Substitutions in a minibinder against the phosphocarrier protein HPr

The target is the phosphocarrier protein HPr from Microbacteriaceae: MTRASQTVVVVNPSGLHARPATELSRLAGSLESSVQIAARGRSVNGASVLGVMSLGIGRGDEIEVTCDGPTADIDLDTLITAVESGLGESLS

The starting design is a helical minibinder of 87 residues: NKTREEEDREFSRYMIRAILEFLQEQEEAGRVSAELLERARRIVEAEPDPYEALQALIRFVREGVSEEVLRAANARAMRAALDFMAQ

Structure prediction before any mutation:
């Protein structure tokens, strides 16, 4: 069992709200690892859309993504890449 | 023409409706008190910005309902969000 963690800056114009929050939670729920998202001294289950939205993450905020499981390193890379790419939202 | 901000407000309103409908169903089933449901409604009514209203409602629900109800709330919220995005 492996635990991997990394911070990443949210690039979405409205932060982790609406479509980006939904996509992040869907992606996190599809992975083998248990996923936690932390910010502002709080940590939530990344697969919980209500949890993710409750963090109140805006554009430019850092979040810490933690994966725990046998594929944690791969799953973390997947999540970090998705966040950096805007979670399916146009960044222009 | 809609801005990204306008779309985010529409999403927030949609999610607020879905969460309040869910809470009403839970109250009718006895898993949420009438007082909790009424407080949830007042939170939404007190905040004119839909994004802030949704944030306040989510935090209230996460702190106020049982783990079983919260798991069901999260499932309903994910379904609602996916339905909104499919429109």
């Amino acid at each position: 069992m492996t635990r991997a963690s990394q911070t990443v800056v949210v690039v979405n114009p409205s932060g982790l709200h609406a479509r980006p929050a939904t996509e992040l939670s869907r992606l996190a729920g599809s992975l083998e690892s248990s996923v936690q998202i932390a910010a502002r001294g709080r940590s939530v289950n990344g697969a919980s859309v209500l949890g993710v939205m409750s963090l109140g993450i805006g554009r430019g905020d850092e979040i810490e993504v933690t994966c725990d499981g046998p594929t944690a390193d791969i799953d973390l890379d997947t999540l970090i890449t998705a966040v950096e790419s805007g979670l399916g939202e146009s960044l222009s | 023409n809609k801005t990204r901000e306008e779309e985010d407000r529409e999403f927030s309103r949609y999610m607020i409706r879905a969460i309040l409908e869910f809470l009403q169903e839970q109250e009718e089933a006895g898993r949420v008190s009438a007082e909790l449901l009424e407080r949830a409604r007042r939170i939404v009514e007190a905040e004119p910005d839909p994004y802030e209203a949704l944030q306040a409602l989510i935090r209230f629900v996460r702190e106020g309902v049982s783990e079983e109800v919260l798991r069901a709330a999260n499932a309903r919220a994910m379904r609602a969000a996916l339905d909104f995005m499919a429109q």

The site centers on two helical stretches of the target, one carrying Ala18, Arg19 and Thr22, the other Val49, Leu50, Met53 and Ser54. The target's Ser14, His17, Arg42 and Glu89 lie around the edges, and the binder meets this surface with its first, third and fourth helices. All structures and outcomes here come from computer prediction, and none has been tested by experiment. Each trial alters the template, meaning the best design so far, and is compared with it.

The first trial changes isoleucine 58 to alanine, in the binder's third helix, and is predicted to improve binding. Alanine touches the same target residues as isoleucine: Leu50, Met53 and Ser54. Meanwhile the binder's Met15 gains contact with target Ala18, and its Phe11 shifts from target Met53 to Arg19. The smaller side chain probably lets the helices settle more comfortably against the target. This design becomes the template.

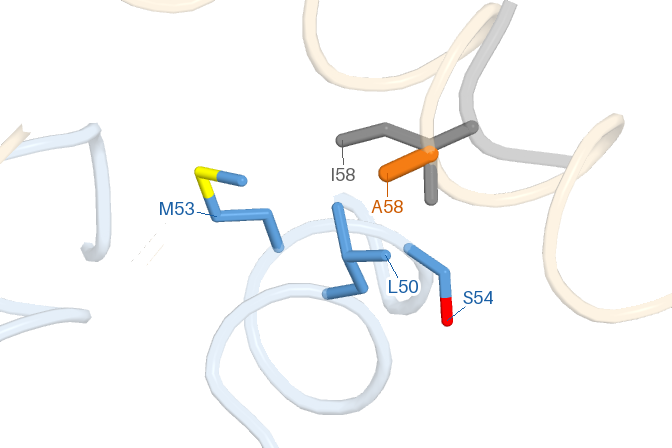
Isoleucine 58 to alanine beside target Leu50, Met53 and Ser54, with the old side chain in gray, the new one in orange and the target's residues in blue. Only one of the repeated predictions is pictured each time, with dashes for its possible hydrogen bonds; a bond that most other predictions lack is treated as absent in the text.

Changing leucine 70 to tryptophan, in the fourth helix, leaves predicted affinity about the same. The leucine only grazes target Leu50, whereas the indole lies against both Leu50 and Gly51. That gain may be offset by losses elsewhere, including the contact of binder Ala58 with target Met53. The template keeps leucine.

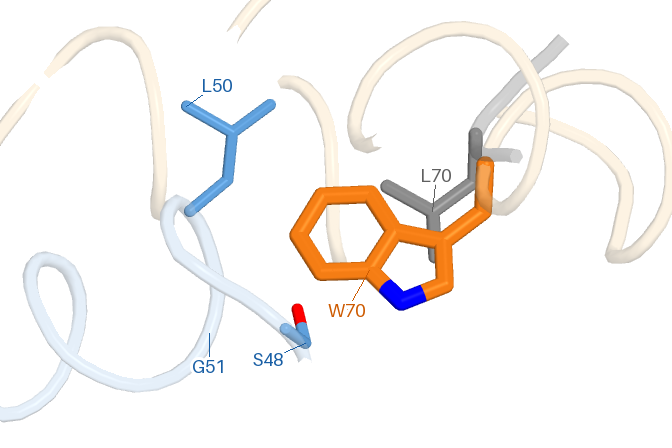
Leucine 70 to tryptophan, with target Ser48, Leu50 and Gly51.

With glutamate 7 to aspartate and leucine 54 to phenylalanine together, predicted affinity falls sharply. The shorter acid in the first helix still forms the salt bridge to target Arg19. In the third helix, the phenylalanine keeps target Met53 but trades Ala18 for Leu50, and the binder's Met15 also leaves Ala18. An oversized ring is a plausible cause, although the two substitutions cannot be separated here.

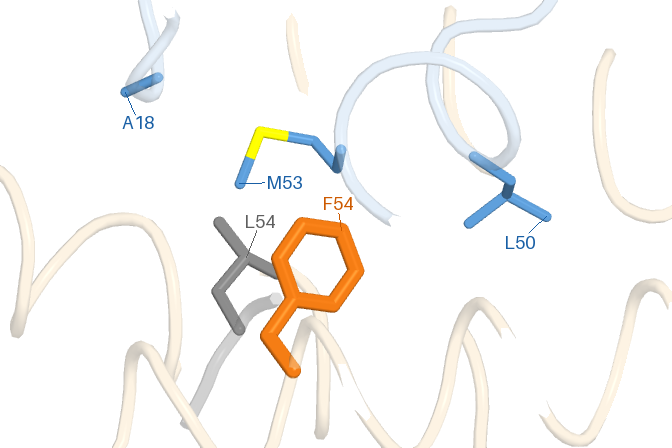
Leucine 54 to phenylalanine, with target Ala18, Leu50 and Met53.

The next trial pairs tyrosine 51 to histidine with alanine 58 to leucine, and is predicted to bind much worse. The histidine, in the third helix, stays on target His17 but loses Ser14, while the leucine loses target Ser54. Hydrophobic contacts from the binder's Met15, Ile19 and Leu54 disappear too. That would fit renewed crowding at position 58, though the histidine may share responsibility.

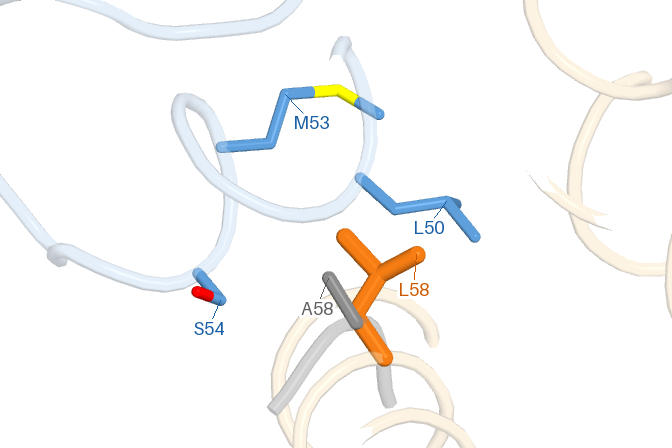
Alanine 58 to leucine, with target Leu50, Met53 and Ser54.

Arginine 4 to phenylalanine, near the binder's N terminus, is predicted to impair binding. The arginine rests against target Ser90, which the ring scarcely reaches. This edge of the target is polar and includes Glu89, so a flexible, positively charged side chain probably suits it better than an aromatic one.

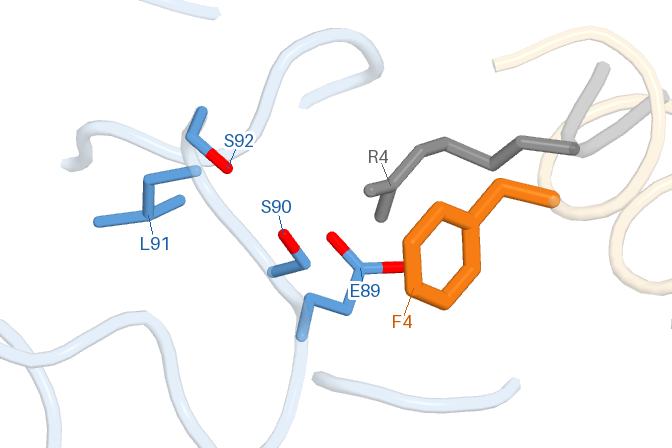
Arginine 4 to phenylalanine, with target Glu89, Ser90, Leu91 and Ser92.

Predicted affinity is lower with phenylalanine 11 to valine, in the first helix. The phenyl ring covers target Ala18 and Arg19, but valine reaches only Ala18. Neighboring contacts rearrange, with binder Ile19 leaving target Leu50. Valine seems too short to fill the place of the ring.

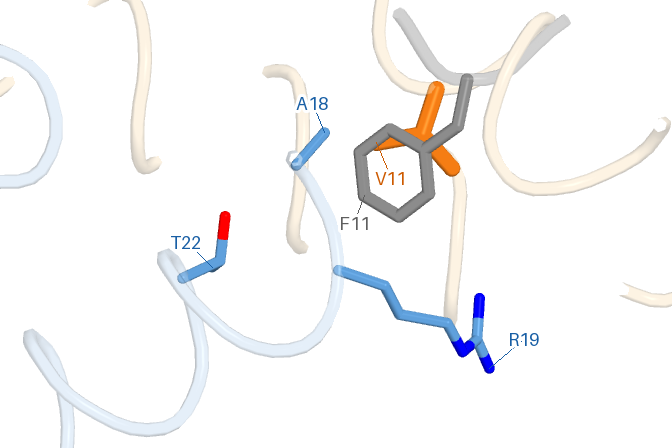
Phenylalanine 11 to valine, with target Ala18, Arg19 and Thr22.

Combining leucine 54 to alanine with alanine 77 to lysine is predicted to impair binding severely. In the template, Leu54 sits on target Ala18 and Met53, and Ala77, in the fourth helix, sits on target Leu50. The variant cannot be placed reliably on the target, so there are no new contacts to interpret. Removing hydrophobic bulk or pushing a charge against a leucine could each be responsible.

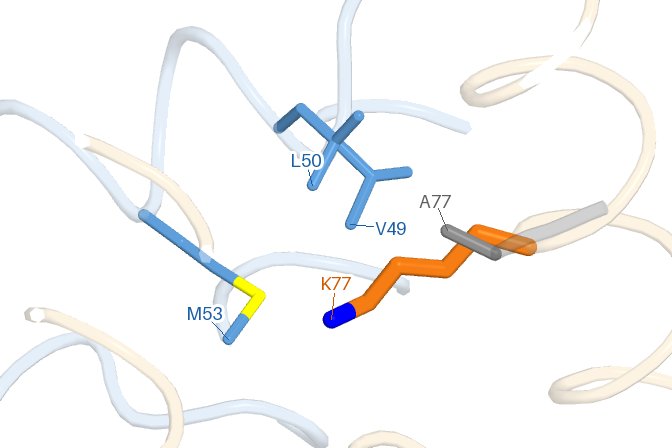
Alanine 77 to lysine, with target Val49, Leu50 and Met53.

Glutamine 55 to threonine, in the third helix, makes little difference to predicted binding. The contact moves from target Gly56 to Ser54, and the binder's Tyr51 gains a hydrogen bond to the backbone of target Ile57 while losing Ser14. Either polar side chain appears acceptable here, and glutamine stays.

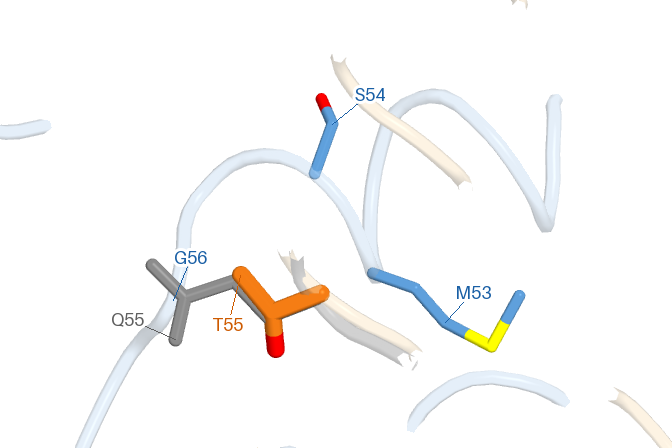
Glutamine 55 to threonine, with target Met53, Ser54 and Gly56.

When the substitution is alanine 58 to valine, predicted affinity falls steeply. Valine still touches target Leu50, Met53 and Ser54, but binder Met15 loses target Ala18 and binder Ile19 loses target Leu50. Even this modest added bulk seems to act as a wedge, disturbing the fit of the first helix.

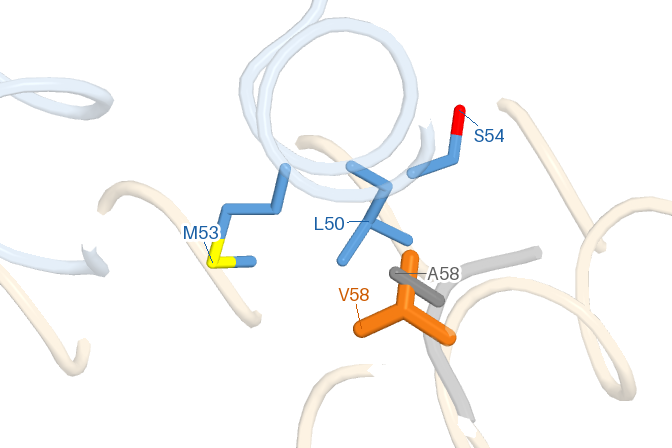
Alanine 58 to valine, with target Leu50, Met53 and Ser54.

A design carrying isoleucine 19 to glutamate and phenylalanine 84 to alanine is predicted to bind far worse. The glutamate, in the first helix, remains against target Leu50, putting a carboxylate where a hydrocarbon was. Position 84, in the fourth helix, goes from brushing target Arg19 to no lasting contact. The charge beside Leu50 is the more obvious suspect, but losing the phenyl ring could also matter.

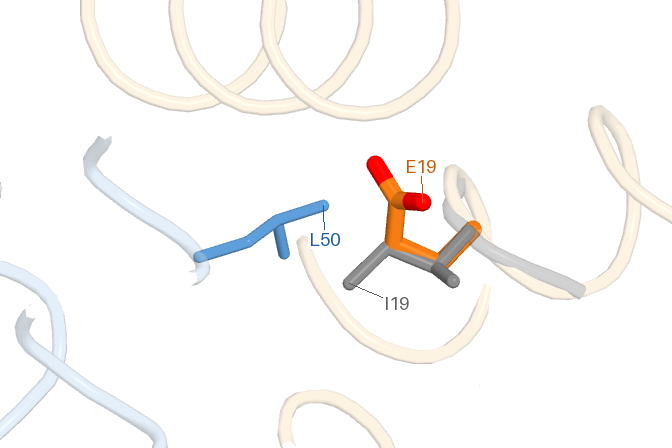
Isoleucine 19 to glutamate, with target Leu50.

Predicted affinity holds about level with arginine 62 to lysine, in the third helix. The arginine touches target Val44 and hydrogen bonds to Ser54, but lies near the like charge of Arg42. Lysine keeps Val44, adds Gly51 and gives up both the hydrogen bond and the close approach to Arg42. These effects may roughly cancel, and the template is unchanged.

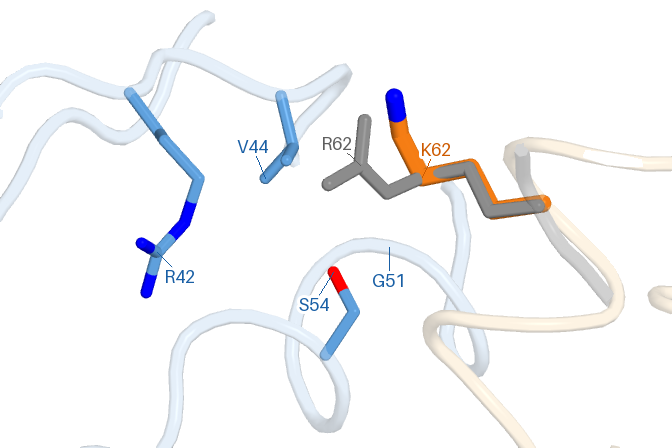
Arginine 62 to lysine, with target Arg42, Val44, Gly51 and Ser54.

Methionine 15 to proline together with tyrosine 51 to glutamate gives a much lower predicted affinity. The methionine lies on target Ala18 and Met53, whereas proline makes no steady contact and, lacking a backbone amide hydrogen, is likely to distort the first helix. The glutamate loses target Ser14 and gains a hydrogen bond to His17. Whatever that bond contributes, it does not rescue the pair.

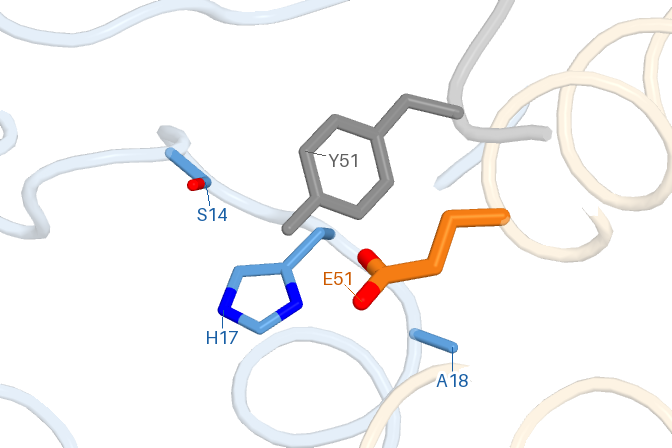
Tyrosine 51 to glutamate, with target Ser14, His17 and Ala18.

The binder is predicted to bind worse with alanine 58 to threonine. Threonine retains target Leu50, Met53 and Ser54 and adds a hydrogen bond to the Ser54 backbone. That bond may explain why it costs less than the similarly shaped valine, but the branched side chain still appears too large.

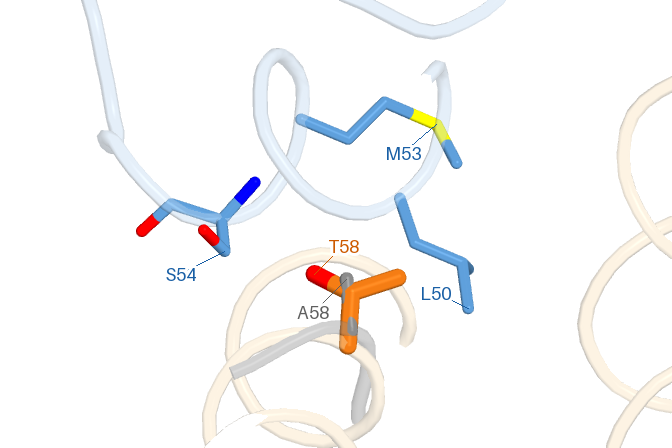
Alanine 58 to threonine, with target Leu50, Met53 and Ser54.

With tyrosine 51 to valine and arginine 62 to valine, predicted affinity rises. Val51 keeps target His17 and lets go of Ser14. Val62 gives up target Val44 and the hydrogen bond to Ser54, lying instead against Leu50 and Ser54 with no charge to oppose Arg42. The binder's Gln55 also gains a hydrogen bond to the backbone of target Ser54. Better nonpolar packing and less repulsion are plausible reasons, but neither valine is tested alone. Both enter the template.

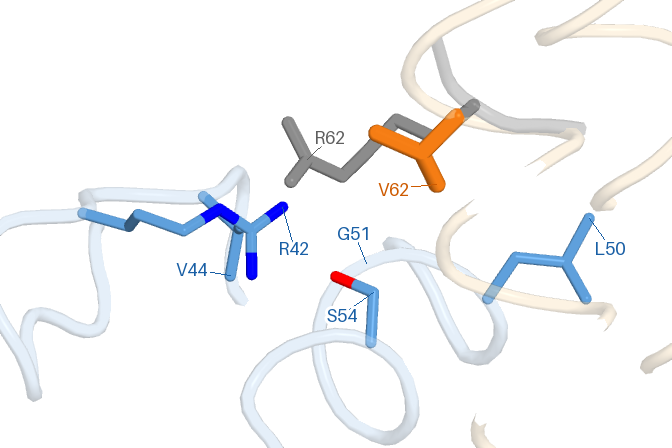
Arginine 62 to valine, with target Arg42, Val44, Leu50, Gly51 and Ser54.

Arginine 4 to lysine, combined with phenylalanine 84 to tryptophan, is predicted to bind about as well as this template. Arg4 now rests on target Pro13, while the lysine forms a salt bridge with Glu89, consistent with a positive charge suiting this edge. The tryptophan, like the phenylalanine, only skims target Arg19. Neither is carried forward.

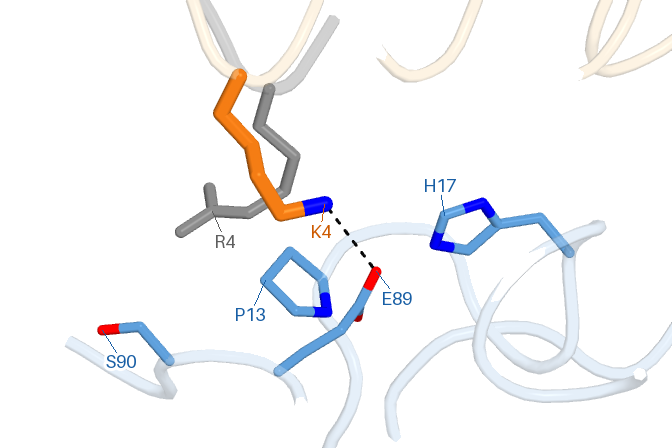
Arginine 4 to lysine, with target Pro13, His17, Glu89 and Ser90.

Phenylalanine 84 to tryptophan on its own also leaves predicted affinity essentially unchanged. The larger ring still makes only glancing contact with target Arg19. This suggests that the lysine in the preceding trial is close to neutral too, despite its salt bridge.

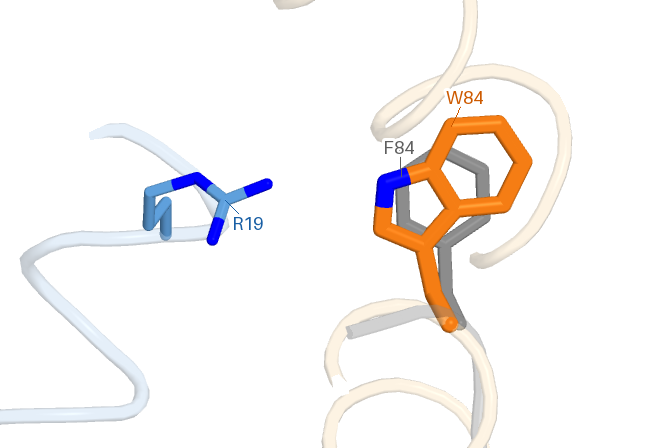
Phenylalanine 84 to tryptophan, with target Arg19.

Changing alanine 58 to isoleucine, the starting residue, is predicted to impair binding greatly. Isoleucine keeps target Leu50 and Met53 but loses Ser54, as does the hydrogen bond from binder Gln55. As with valine at this position, binder Met15 and Ile19 come away from target Ala18 and Leu50. The apparent need for a small residue persists in this template.

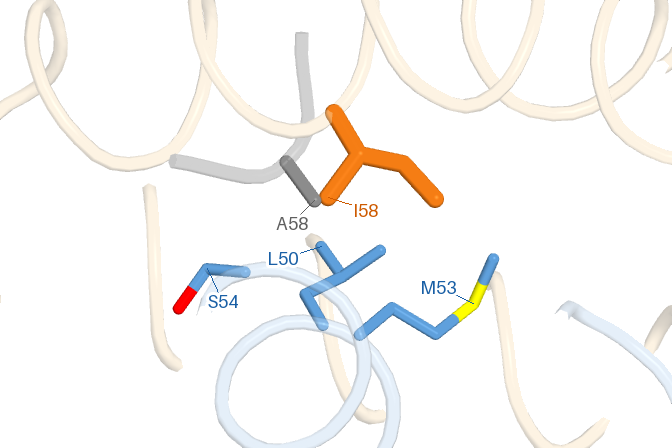
Alanine 58 to isoleucine, with target Leu50, Met53 and Ser54.

Predicted affinity is far lower for phenylalanine 11 to serine with leucine 54 to phenylalanine. Serine loses target Arg19 and hardly reaches Ala18, while the new phenylalanine again trades target Ala18 for Leu50. With binder Met15 also withdrawing, Ala18 is left poorly covered. Both designs containing Phe54 fare badly, but each carries a second substitution.

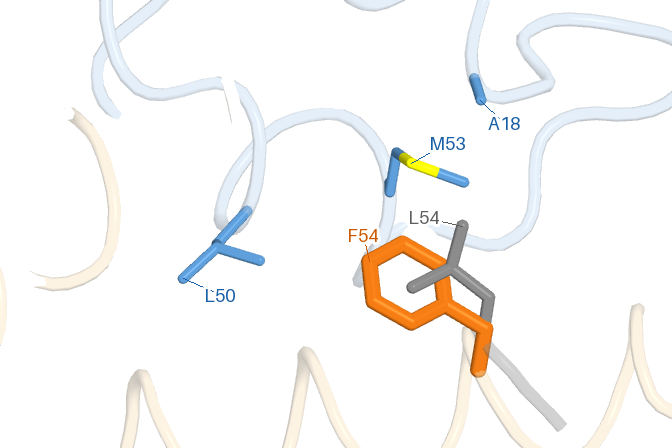
Leucine 54 to phenylalanine, with target Ala18, Leu50 and Met53.

Phenylalanine 11 to tyrosine is predicted to bind worse. Tyrosine keeps target Ala18 and Arg19, adds Met53, and hydrogen bonds to Thr22 and the Ala18 backbone. Binder Met15 loses target Ala18 and binder Val62 loses target Ser54, but the contacts do not clearly explain the result. Burying the hydroxyl may cost more than its hydrogen bonds return.

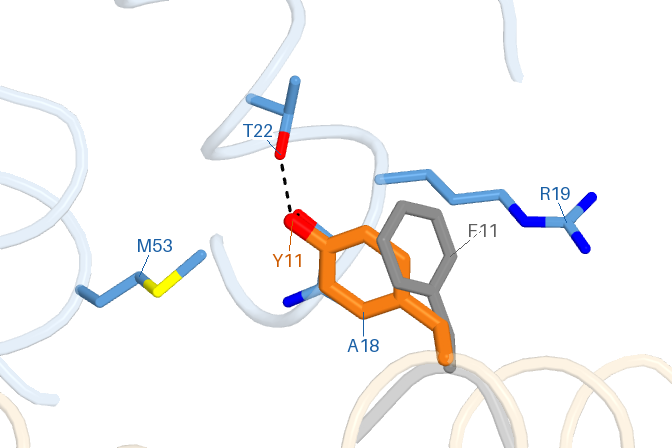
Phenylalanine 11 to tyrosine, with target Ala18, Arg19, Thr22 and Met53.

The best design overall carries Val51, Ala58 and Val62. It has a confidently modelled interface and is predicted to bind much better than the starting design: NKTREEEDREFSRYMIRAILEFLQEQEEAGRVSAELLERARRIVEAEPDPVEALQALARFVVEGVSEEVLRAANARAMRAALDFMAQ

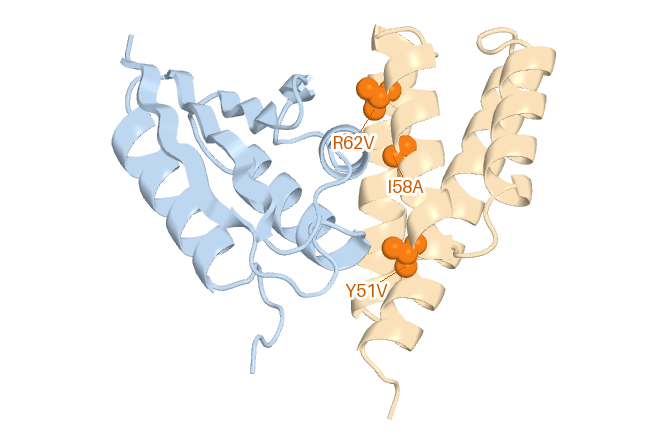
The final complex, with the target in pale blue, the binder in pale orange and the side chains that differ from the start as orange spheres.

The predictions favor a closely fitted nonpolar face over the target's Ala18, Leu50 and Met53. The clearest preference is for alanine at binder position 58, where every larger residue tried does worse, even when it adds a hydrogen bond. At position 11, phenylalanine is preferred to both valine and tyrosine. The binder's Met15, Ile19, Leu54 and Ala77 complete this face and look worth keeping, though they are only changed in pairs. Valines at 51 and 62 are favored together, against the target's His17 and its Leu50 and Ser54 respectively.

Around that core, the modelled binder pairs Glu7 with target Arg19, and hydrogen bonds through Asp8 to target Ser14 and through Asn74 to target Ser48. Its Met78, Ala81, Leu82 and Met85 cover the target from Thr22 to Arg26. Apart from Glu7, these are never varied, so their importance is inferred from structure alone. Position 4 does better with arginine or lysine than with phenylalanine, while 55, 70 and 84 tolerate the single substitutions tried without gaining from them. The predictions argue against bulk at 58 and, more tentatively, against resizing Leu54, placing charges against target Leu50 or putting proline in the first helix.